# Nanobody substitutions against the molecular chaperone Tir

The target was the molecular chaperone Tir from Terriglobia.

Target sequence: MTATTSPQLGQIHALLAERGYQVSEPAADTLKITEVQSGVSLQAVLQGEILFLSLACITVPEAAITPEIMALMLAANNGISTSFFQLHDAGGGNVTVTLDNFCKLQEMGADDEDDILSCVHFLLVDVMAARHLLADLKG

Starting nanobody, numbered sequentially rather than by an antibody scheme: QVQLQESGGGLVQPGGSLRLSCAASGSTFSISFMGWYRQAPGKQRELVAAINSVGRAAYADSVKGRFTISRDNAKNTVYLQMNSLKPEDTAVYYCTAYDLLGLTQYWGQGTQVTVSS

In silico complex, binder last:
């Protein structure tokens, strides 16, 4: 299997950097995107013409993710409008709660730039709502 | 560690249909999305379809409207329903799963799909 970085990733990198994000490439076809003012980071991976994004909200012991917390994360009126929660095994009996989304690219046409910027923006907005929703996990 | 097992490939006439299955086992809790790639002889591997944990799907333009990806979360299995098959769809189809937080991609062994008259 050949792991090569697509030309589209470089265009996405440049777009985000031009708009003021701090951007690095920790692996093939992968971006780490940081909003400088808040310090919040998210990761994106390009698979074909689909950009998948994930923003880590919090890592907690697995036991802290109670049925009540899971119900909050799934509730229709929980303030999370464009992304969705996911749980990830973080090892050592811990889980990481992420907010995820994706966008489909059309060979980096004009609409793609807006879609990418919106996807990143709405994840950053949603993490603020997620912080309020999950405040009790931090104790 | 995630293991992926594909099934459902075979020989079919143009215009026919096949359904591929991919069962995931192991550390499946961490999988962010699953999907299908294909590779025809002499060509680069290309994404066909992907589906995330909440059932939102995306497709390559070449298969949109003909292929449908779906997921049974209880079985950790994804399916690719392939309709209106064309000779150009002939390829080895690989199931993939991605742990986005860990930046790790898993692959199945592949299943051959051959569309010929």

All structures and effects on binding were computed with a model, not measured.

## 1. Ile31→Leu + Phe33→Tyr

Ile31→Leu + Phe33→Tyr seemed to leave predicted affinity far below that of the starting design, which remained the incumbent. In CDR1, Ile31 had made a backbone hydrogen bond to target Gln86, while Phe33 lay against target Val45, Gln47 and Phe52. The variant could not be placed reliably. An added hydroxyl may have suited that largely nonpolar patch poorly, but neither substitution was tested alone.

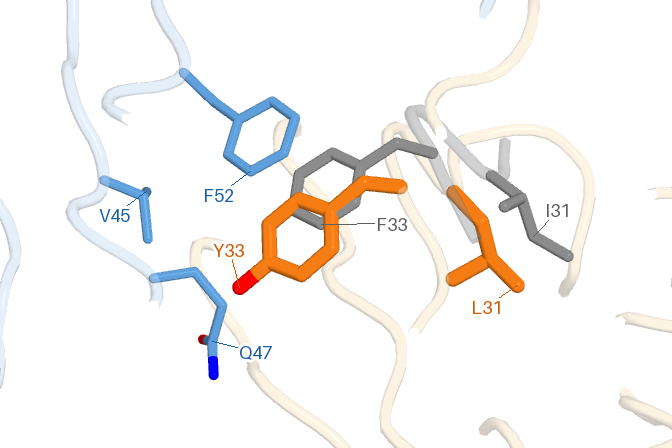
Phe33→Tyr and Ile31→Leu near target Val45, Gln47 and Phe52, with old side chains gray, new ones orange and target residues blue. Only one of the repeated predictions is pictured each time, with dashes for its possible hydrogen bonds; the text follows the consensus of the predictions, so the two can differ.

## 2. Leu100→Ile

Swapping in Leu100→Ile was predicted to make a stronger binder, which became the incumbent. In CDR3, Leu100 had touched target Val45, Phe52, Leu53 and Ser54, all on strands. Isoleucine kept only Val45 and Ser54, and binder Phe33 also lost target Val45. The contacts therefore did not explain the gain.

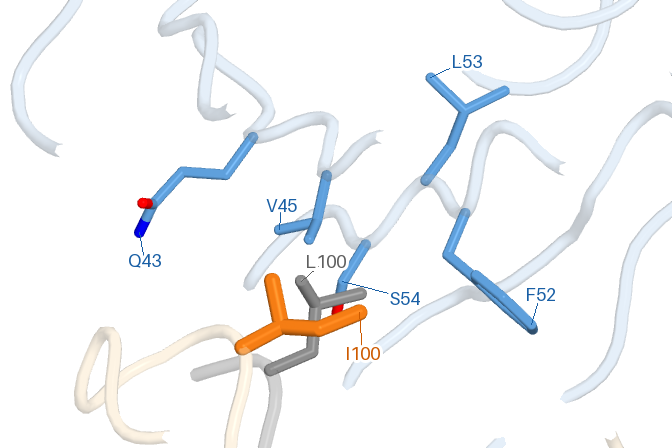
Leu100→Ile beside target Gln43, Val45, Phe52, Leu53 and Ser54.

## 3. Ser32→Leu

With Ser32→Leu, the binder's modelled hold on the target loosened sharply. The small CDR1 serine had only grazed target Gln86, His88 and Asp100, and with leucine no dependable binding arrangement emerged. A bulky hydrophobic group may have fitted badly beside those polar residues, or it may have altered the loop's shape.

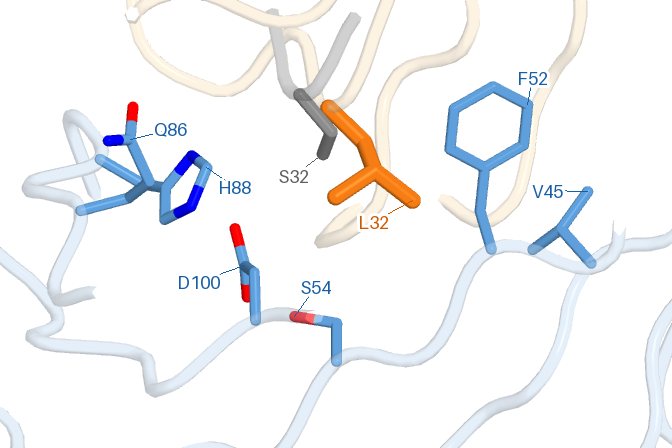
Ser32→Leu with nearby target residues, including Gln86, His88 and Asp100.

## 4. Val54→Phe + Ile100→Tyr

In the model, Val54→Phe + Ile100→Tyr appeared to leave the nanobody far worse at binding. Val54 in CDR2 had rested on target Phe84, and Ile100 on target Val45 and Ser54. The variant's position on the target was uncertain. Both substitutions replaced aliphatic groups with larger rings, so crowding at either site was plausible.

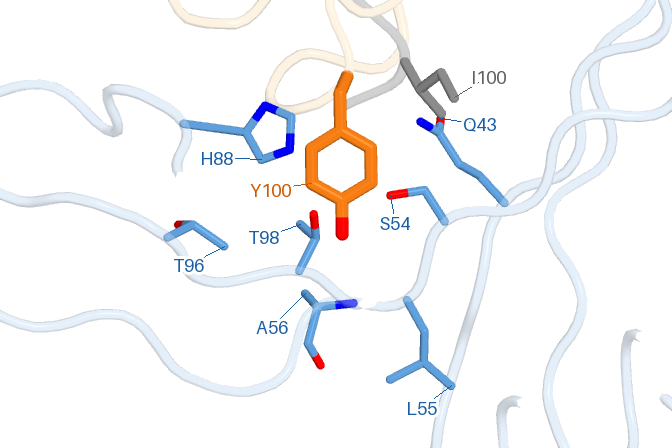
Ile100→Tyr among target residues including Gln43, Ser54, His88 and Thr98.

## 5. Ser30→Gly + Phe33→Tyr

With Ser30→Gly + Phe33→Tyr, the predicted complex seemed much more loosely bound and had no trustworthy geometry. Ser30 had brushed target His88 and Asp89, while Phe33 pressed against target Gln47 and Phe52. Both variants containing Tyr33 had now fared badly, which cast suspicion on its hydroxyl, although glycine could also have made CDR1 too flexible.

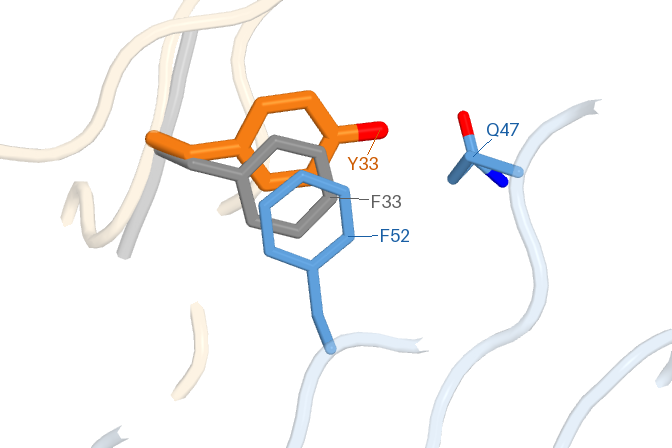
Phe33→Tyr near target Gln47 and Phe52, with the variant laid onto the incumbent's pose.

## 6. Val54→Tyr

Due to Val54→Tyr, the computed interaction was undermined. Tyrosine kept the contact with target Phe84, reached target Phe85 and hydrogen-bonded to its backbone. Binder Tyr98 also gained a hydrogen bond to target Thr30, but binder Asn52 lost its contact with target Phe84. The large ring may have disturbed neighbouring CDR2 packing at a cost that the new contacts did not repay.

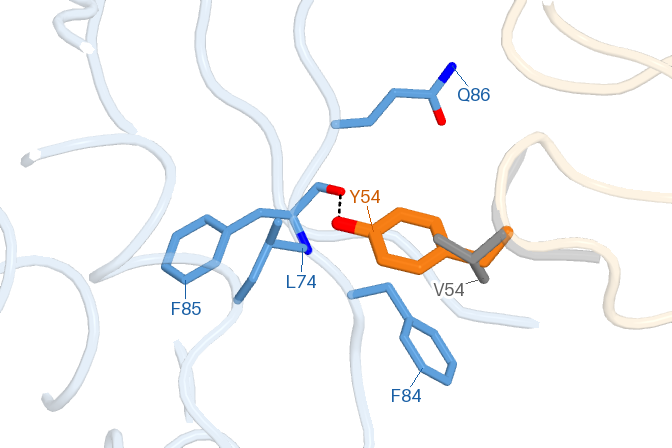
Val54→Tyr beside target Leu74, Phe84, Phe85 and Gln86.

## 7. Phe29→Met + Val54→Asn

Phe29→Met + Val54→Asn seemed to leave predicted affinity higher, and both substitutions were carried forward. In the incumbent, Phe29 had only skimmed target Leu87, His88 and Asp89, whereas methionine settled against Leu87 and Asp89. Asn54 lay on target Phe84, as valine had. A flexible chain at position 29 may have followed the target strand better than a rigid ring, though the two effects were not separated.

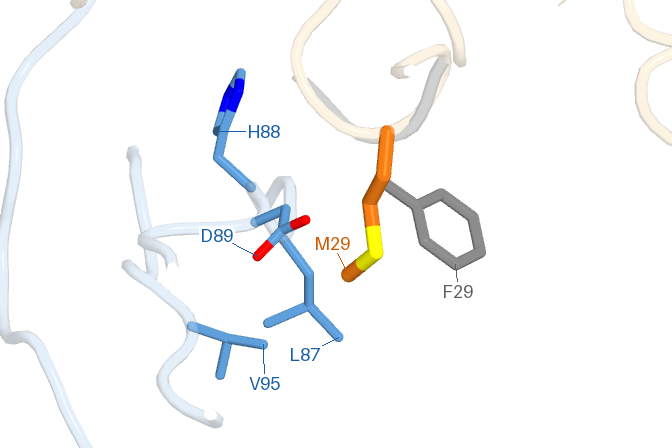
Phe29→Met beside target Leu87, His88, Asp89 and Val95.

## 8. Asn52→Trp + Ala58→Met

Introducing Asn52→Trp + Ala58→Met was predicted to leave a much weaker binder. Asn52 had sat against target Phe84, and Ala58 against target Ile50 and Phe102. No convincing placement was found for the variant. Although this target surface was hydrophobic, CDR2 may already have lain too close to admit one or both larger side chains.

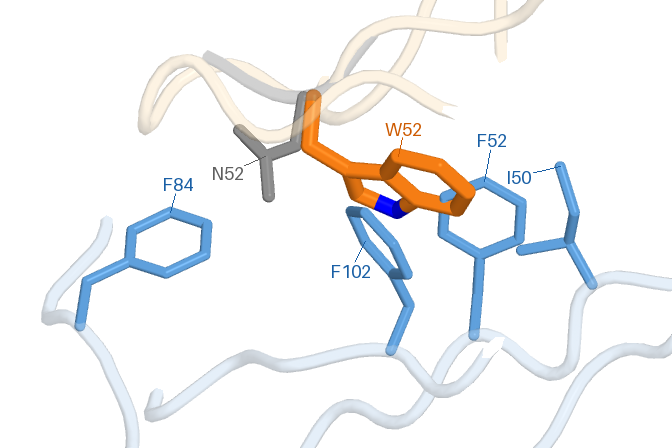
Asn52→Trp near target Ile50, Phe52, Phe84 and Phe102, with the variant superimposed on the incumbent's pose.

## 9. Ala50→Tyr

With Ala50→Tyr, the nanobody's predicted grip loosened greatly. The alanine methyl group had met target Phe52 directly, and the tyrosine variant had no well-defined bound position. Because this substitution stood alone, it gave clearer evidence that position 50 probably lacked room for a ring, even opposite an aromatic partner.

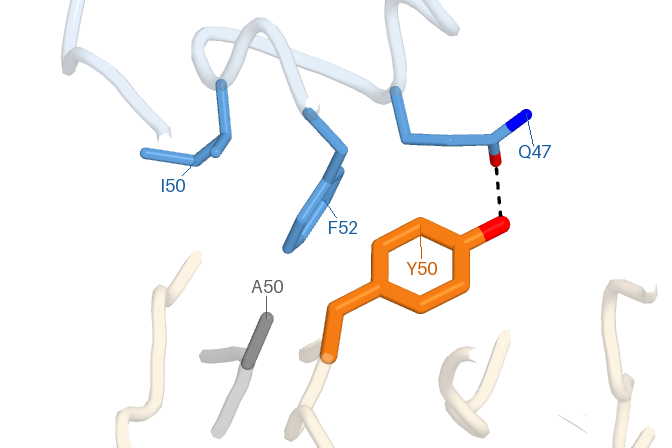
Ala50→Tyr beside target Gln47, Ile50 and Phe52.

## 10. Ser32→Gly + Leu103→Ile

In the model, Ser32→Gly + Leu103→Ile appeared to make binding far worse. Ser32 had lightly touched target Gln86 and His88, and Leu103 in CDR3 had leaned on target Pro26 and Thr30. The new contacts could not be established. Glycine might have slackened CDR1, or isoleucine's branch near the backbone might have fitted CDR3 poorly.

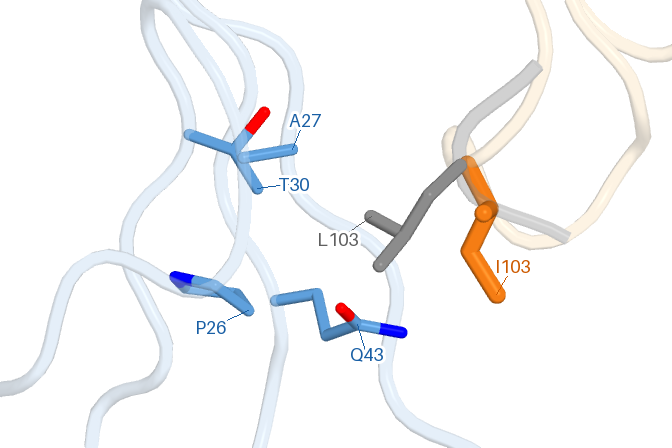
Leu103→Ile near target Pro26, Ala27, Thr30 and Gln43, with the variant overlaid on the incumbent's pose.

## 11. Arg56→Tyr

With Arg56→Tyr, the modelled complex seemed far more loosely bound, and its arrangement was uncertain. Arg56 in CDR2 had hydrogen-bonded to target Asn101 while lying against target Phe102. Arginine combines a long, flexible stem with a flat group of hydrogen-bond donors, and the stiffer tyrosine probably could not serve both contacts.

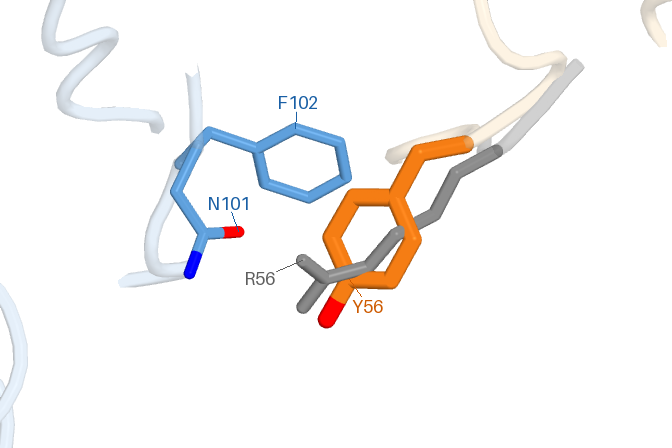
Arg56→Tyr near target Asn101 and Phe102, with the variant laid onto the incumbent's pose.

## 12. Ile100→Val

Due to Ile100→Val, the predicted interaction was severely undermined. Isoleucine had contacted target Val45 and Ser54, while valine yielded no reliable complex. Valine has the same branching but is one carbon smaller, which suggested that position 100 needed enough reach to meet the target's strands.

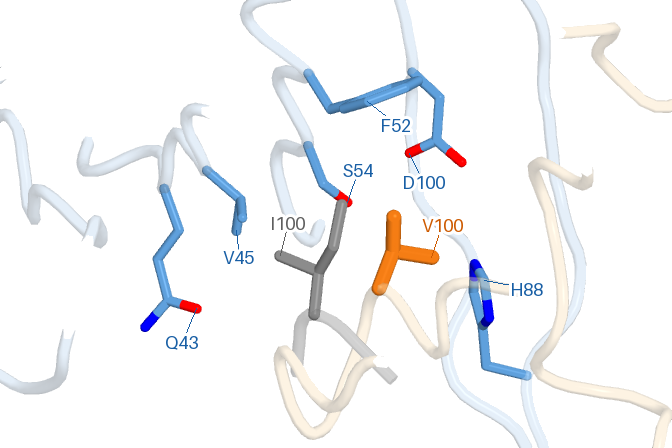
Ile100→Val among target residues including Val45, Phe52 and Ser54.

## 13. Ser53→Arg + Ile100→Leu

Ser53→Arg + Ile100→Leu seemed to leave computed affinity much lower. Ser53 had hydrogen-bonded to target Gln86, and Ile100 had rested on target Val45 and Ser54. The variant could not be positioned with confidence. Leu100 had formed an interface in the starting design, so the bulky, charged Arg53 was the likelier cause, though it was not tested alone.

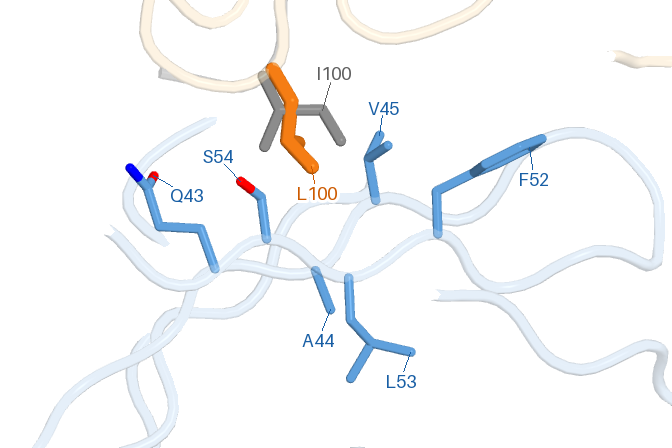
Ile100→Leu beside target Gln43, Ala44, Val45, Phe52, Leu53 and Ser54.

## 14. Met29→Arg + Ile100→Met

Swapping in Met29→Arg + Ile100→Met was predicted to give a stronger binder, and this variant became the incumbent. Position 29 traded packing against target Leu87 and Asp89 for a salt bridge with Glu62, on a target helix, and a backbone-to-backbone hydrogen bond with target Asp89.

Met100 kept target Val45 and Ser54 and added Ala44, Phe52 and Leu53. Elsewhere, binder Leu103 gained target Gln43, while binder Tyr98 lost target Gln47. The charge pairing, the reach of an unbranched hydrophobic chain, or both could have accounted for the improvement.

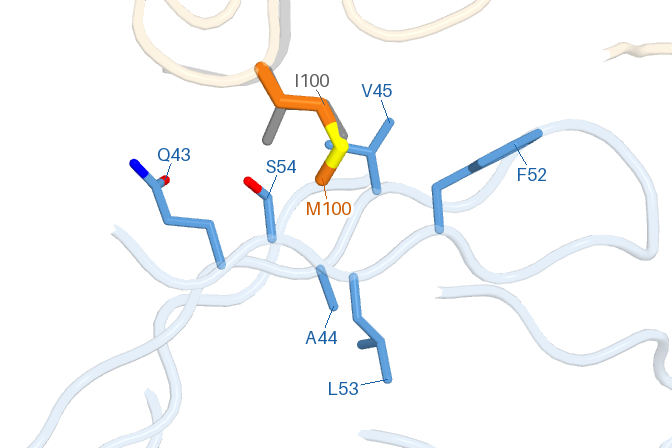
Ile100→Met beside target Gln43, Ala44, Val45, Phe52, Leu53 and Ser54.

## 15. Arg56→Gln + Met100→Gln

In the model, Arg56→Gln + Met100→Gln appeared to leave a far poorer binder, with no credible placement. Arg56 had engaged target Asn101 and Phe102, and Met100 had covered the patch around target Val45 and Phe52. Glutamine removed charge and length at position 56 and brought a polar amide to a mostly nonpolar site at position 100. Either change could have been costly.

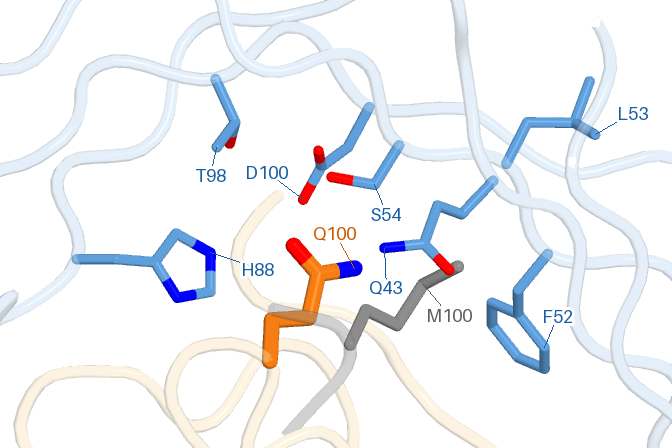
Met100→Gln near target residues including Phe52, Leu53 and Ser54, with the variant superimposed on the incumbent's pose.

## 16. Ser53→Gly + Asn54→Val

With Ser53→Gly + Asn54→Val, the predicted complex seemed about as tightly bound, and the incumbent was kept. Gly53 lost serine's hydrogen bond to target Gln86 and only grazed that residue and target Phe84. Val54 maintained the packing on Phe84, and binder Arg29 gained a salt bridge with target Asp89. The hydrogen bond may have been dispensable, or its loss may have been offset.

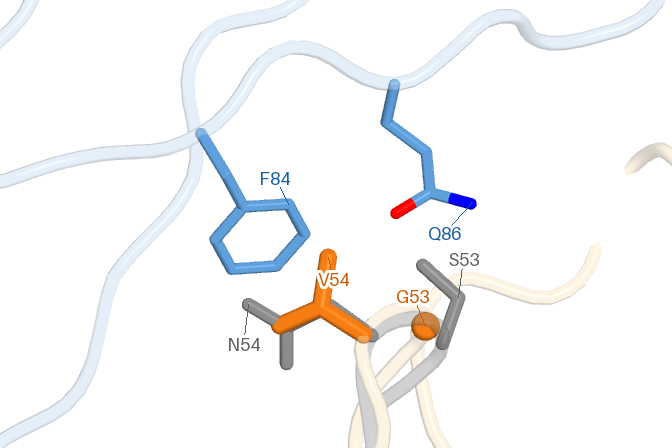
Asn54→Val and Ser53→Gly beside target Phe84 and Gln86.

## 17. Ala57→Ser + Tyr98→His

Due to Ala57→Ser + Tyr98→His, the modelled interaction was weakened. Position 57 still made only glancing contact with target Phe102, and His98 lay on target Val45 as tyrosine had. Binder Tyr37 gained packing against target Gln47, as did Met100 against target Gln43, but Leu103 lost target Thr30 and Gln43. The smaller, more polar ring may have shifted CDR3, although a contribution from Ser57 was not excluded.

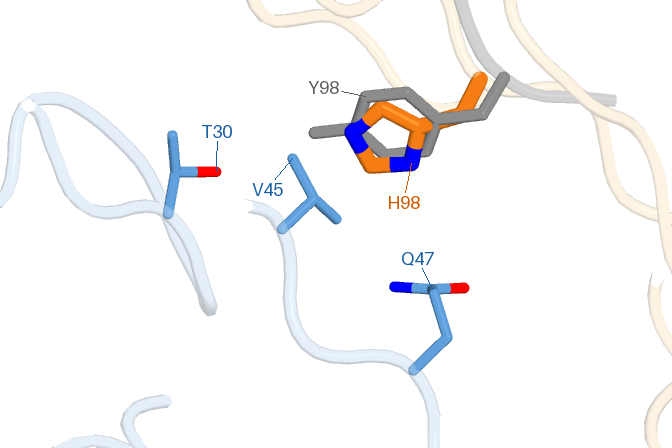
Tyr98→His beside target Thr30, Val45 and Gln47.

## The best design and what the target favored

Variant 14 was the best overall. It differed from the start by Phe29→Arg + Val54→Asn + Leu100→Met, had a confidently modelled interface, and was predicted to bind far better than the starting nanobody.

Final sequence: QVQLQESGGGLVQPGGSLRLSCAASGSTRSISFMGWYRQAPGKQRELVAAINSNGRAAYADSVKGRFTISRDNAKNTVYLQMNSLKPEDTAVYYCTAYDMLGLTQYWGQGTQVTVSS

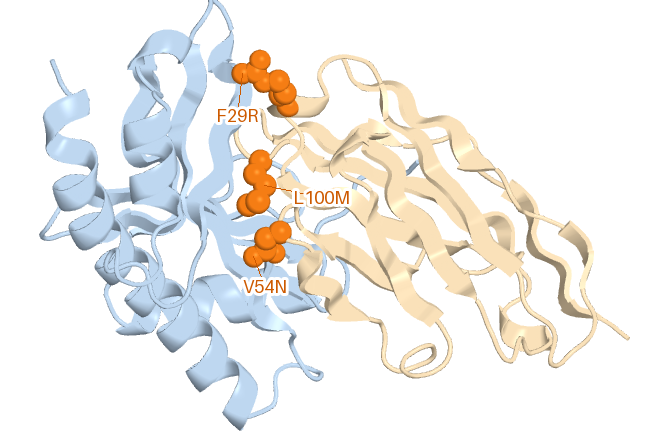
The whole final complex, with the target pale blue, the binder pale orange and side chains that differ from the start as orange spheres.

The predictions favored nonpolar packing across the target strands bearing Val45 and Phe52, supplied by binder Phe33, Ala50, Tyr98 and position 100. That last position did best with a hydrophobic side chain of sufficient reach: isoleucine, or methionine together with Arg29, whose positive charge met target Glu62.

In CDR2, the predictions favored arginine at position 56 against target Asn101 and Phe102, and a modest side chain such as asparagine or valine at 54 against target Phe84. The best design also retained contacts that were never varied: binder Tyr37 and Gln105 hydrogen-bonded to target Gln47, Leu47 lay against target Gly48 and Ile50, and Asp61 formed a salt bridge with target Lys104.

As single substitutions in the binder, the predictions disfavored leucine at 32, tyrosine at 50, 54 or 56, and valine at 100. Evidence against Tyr33, glycine at 30 or 32, bulk at 52, 53 or 58, His98, Ile103, and tyrosine or glutamine at 100 was less certain because it came from paired substitutions. Every variant that introduced a new aromatic side chain fared worse, and extra contacts alone did not ensure better predicted binding.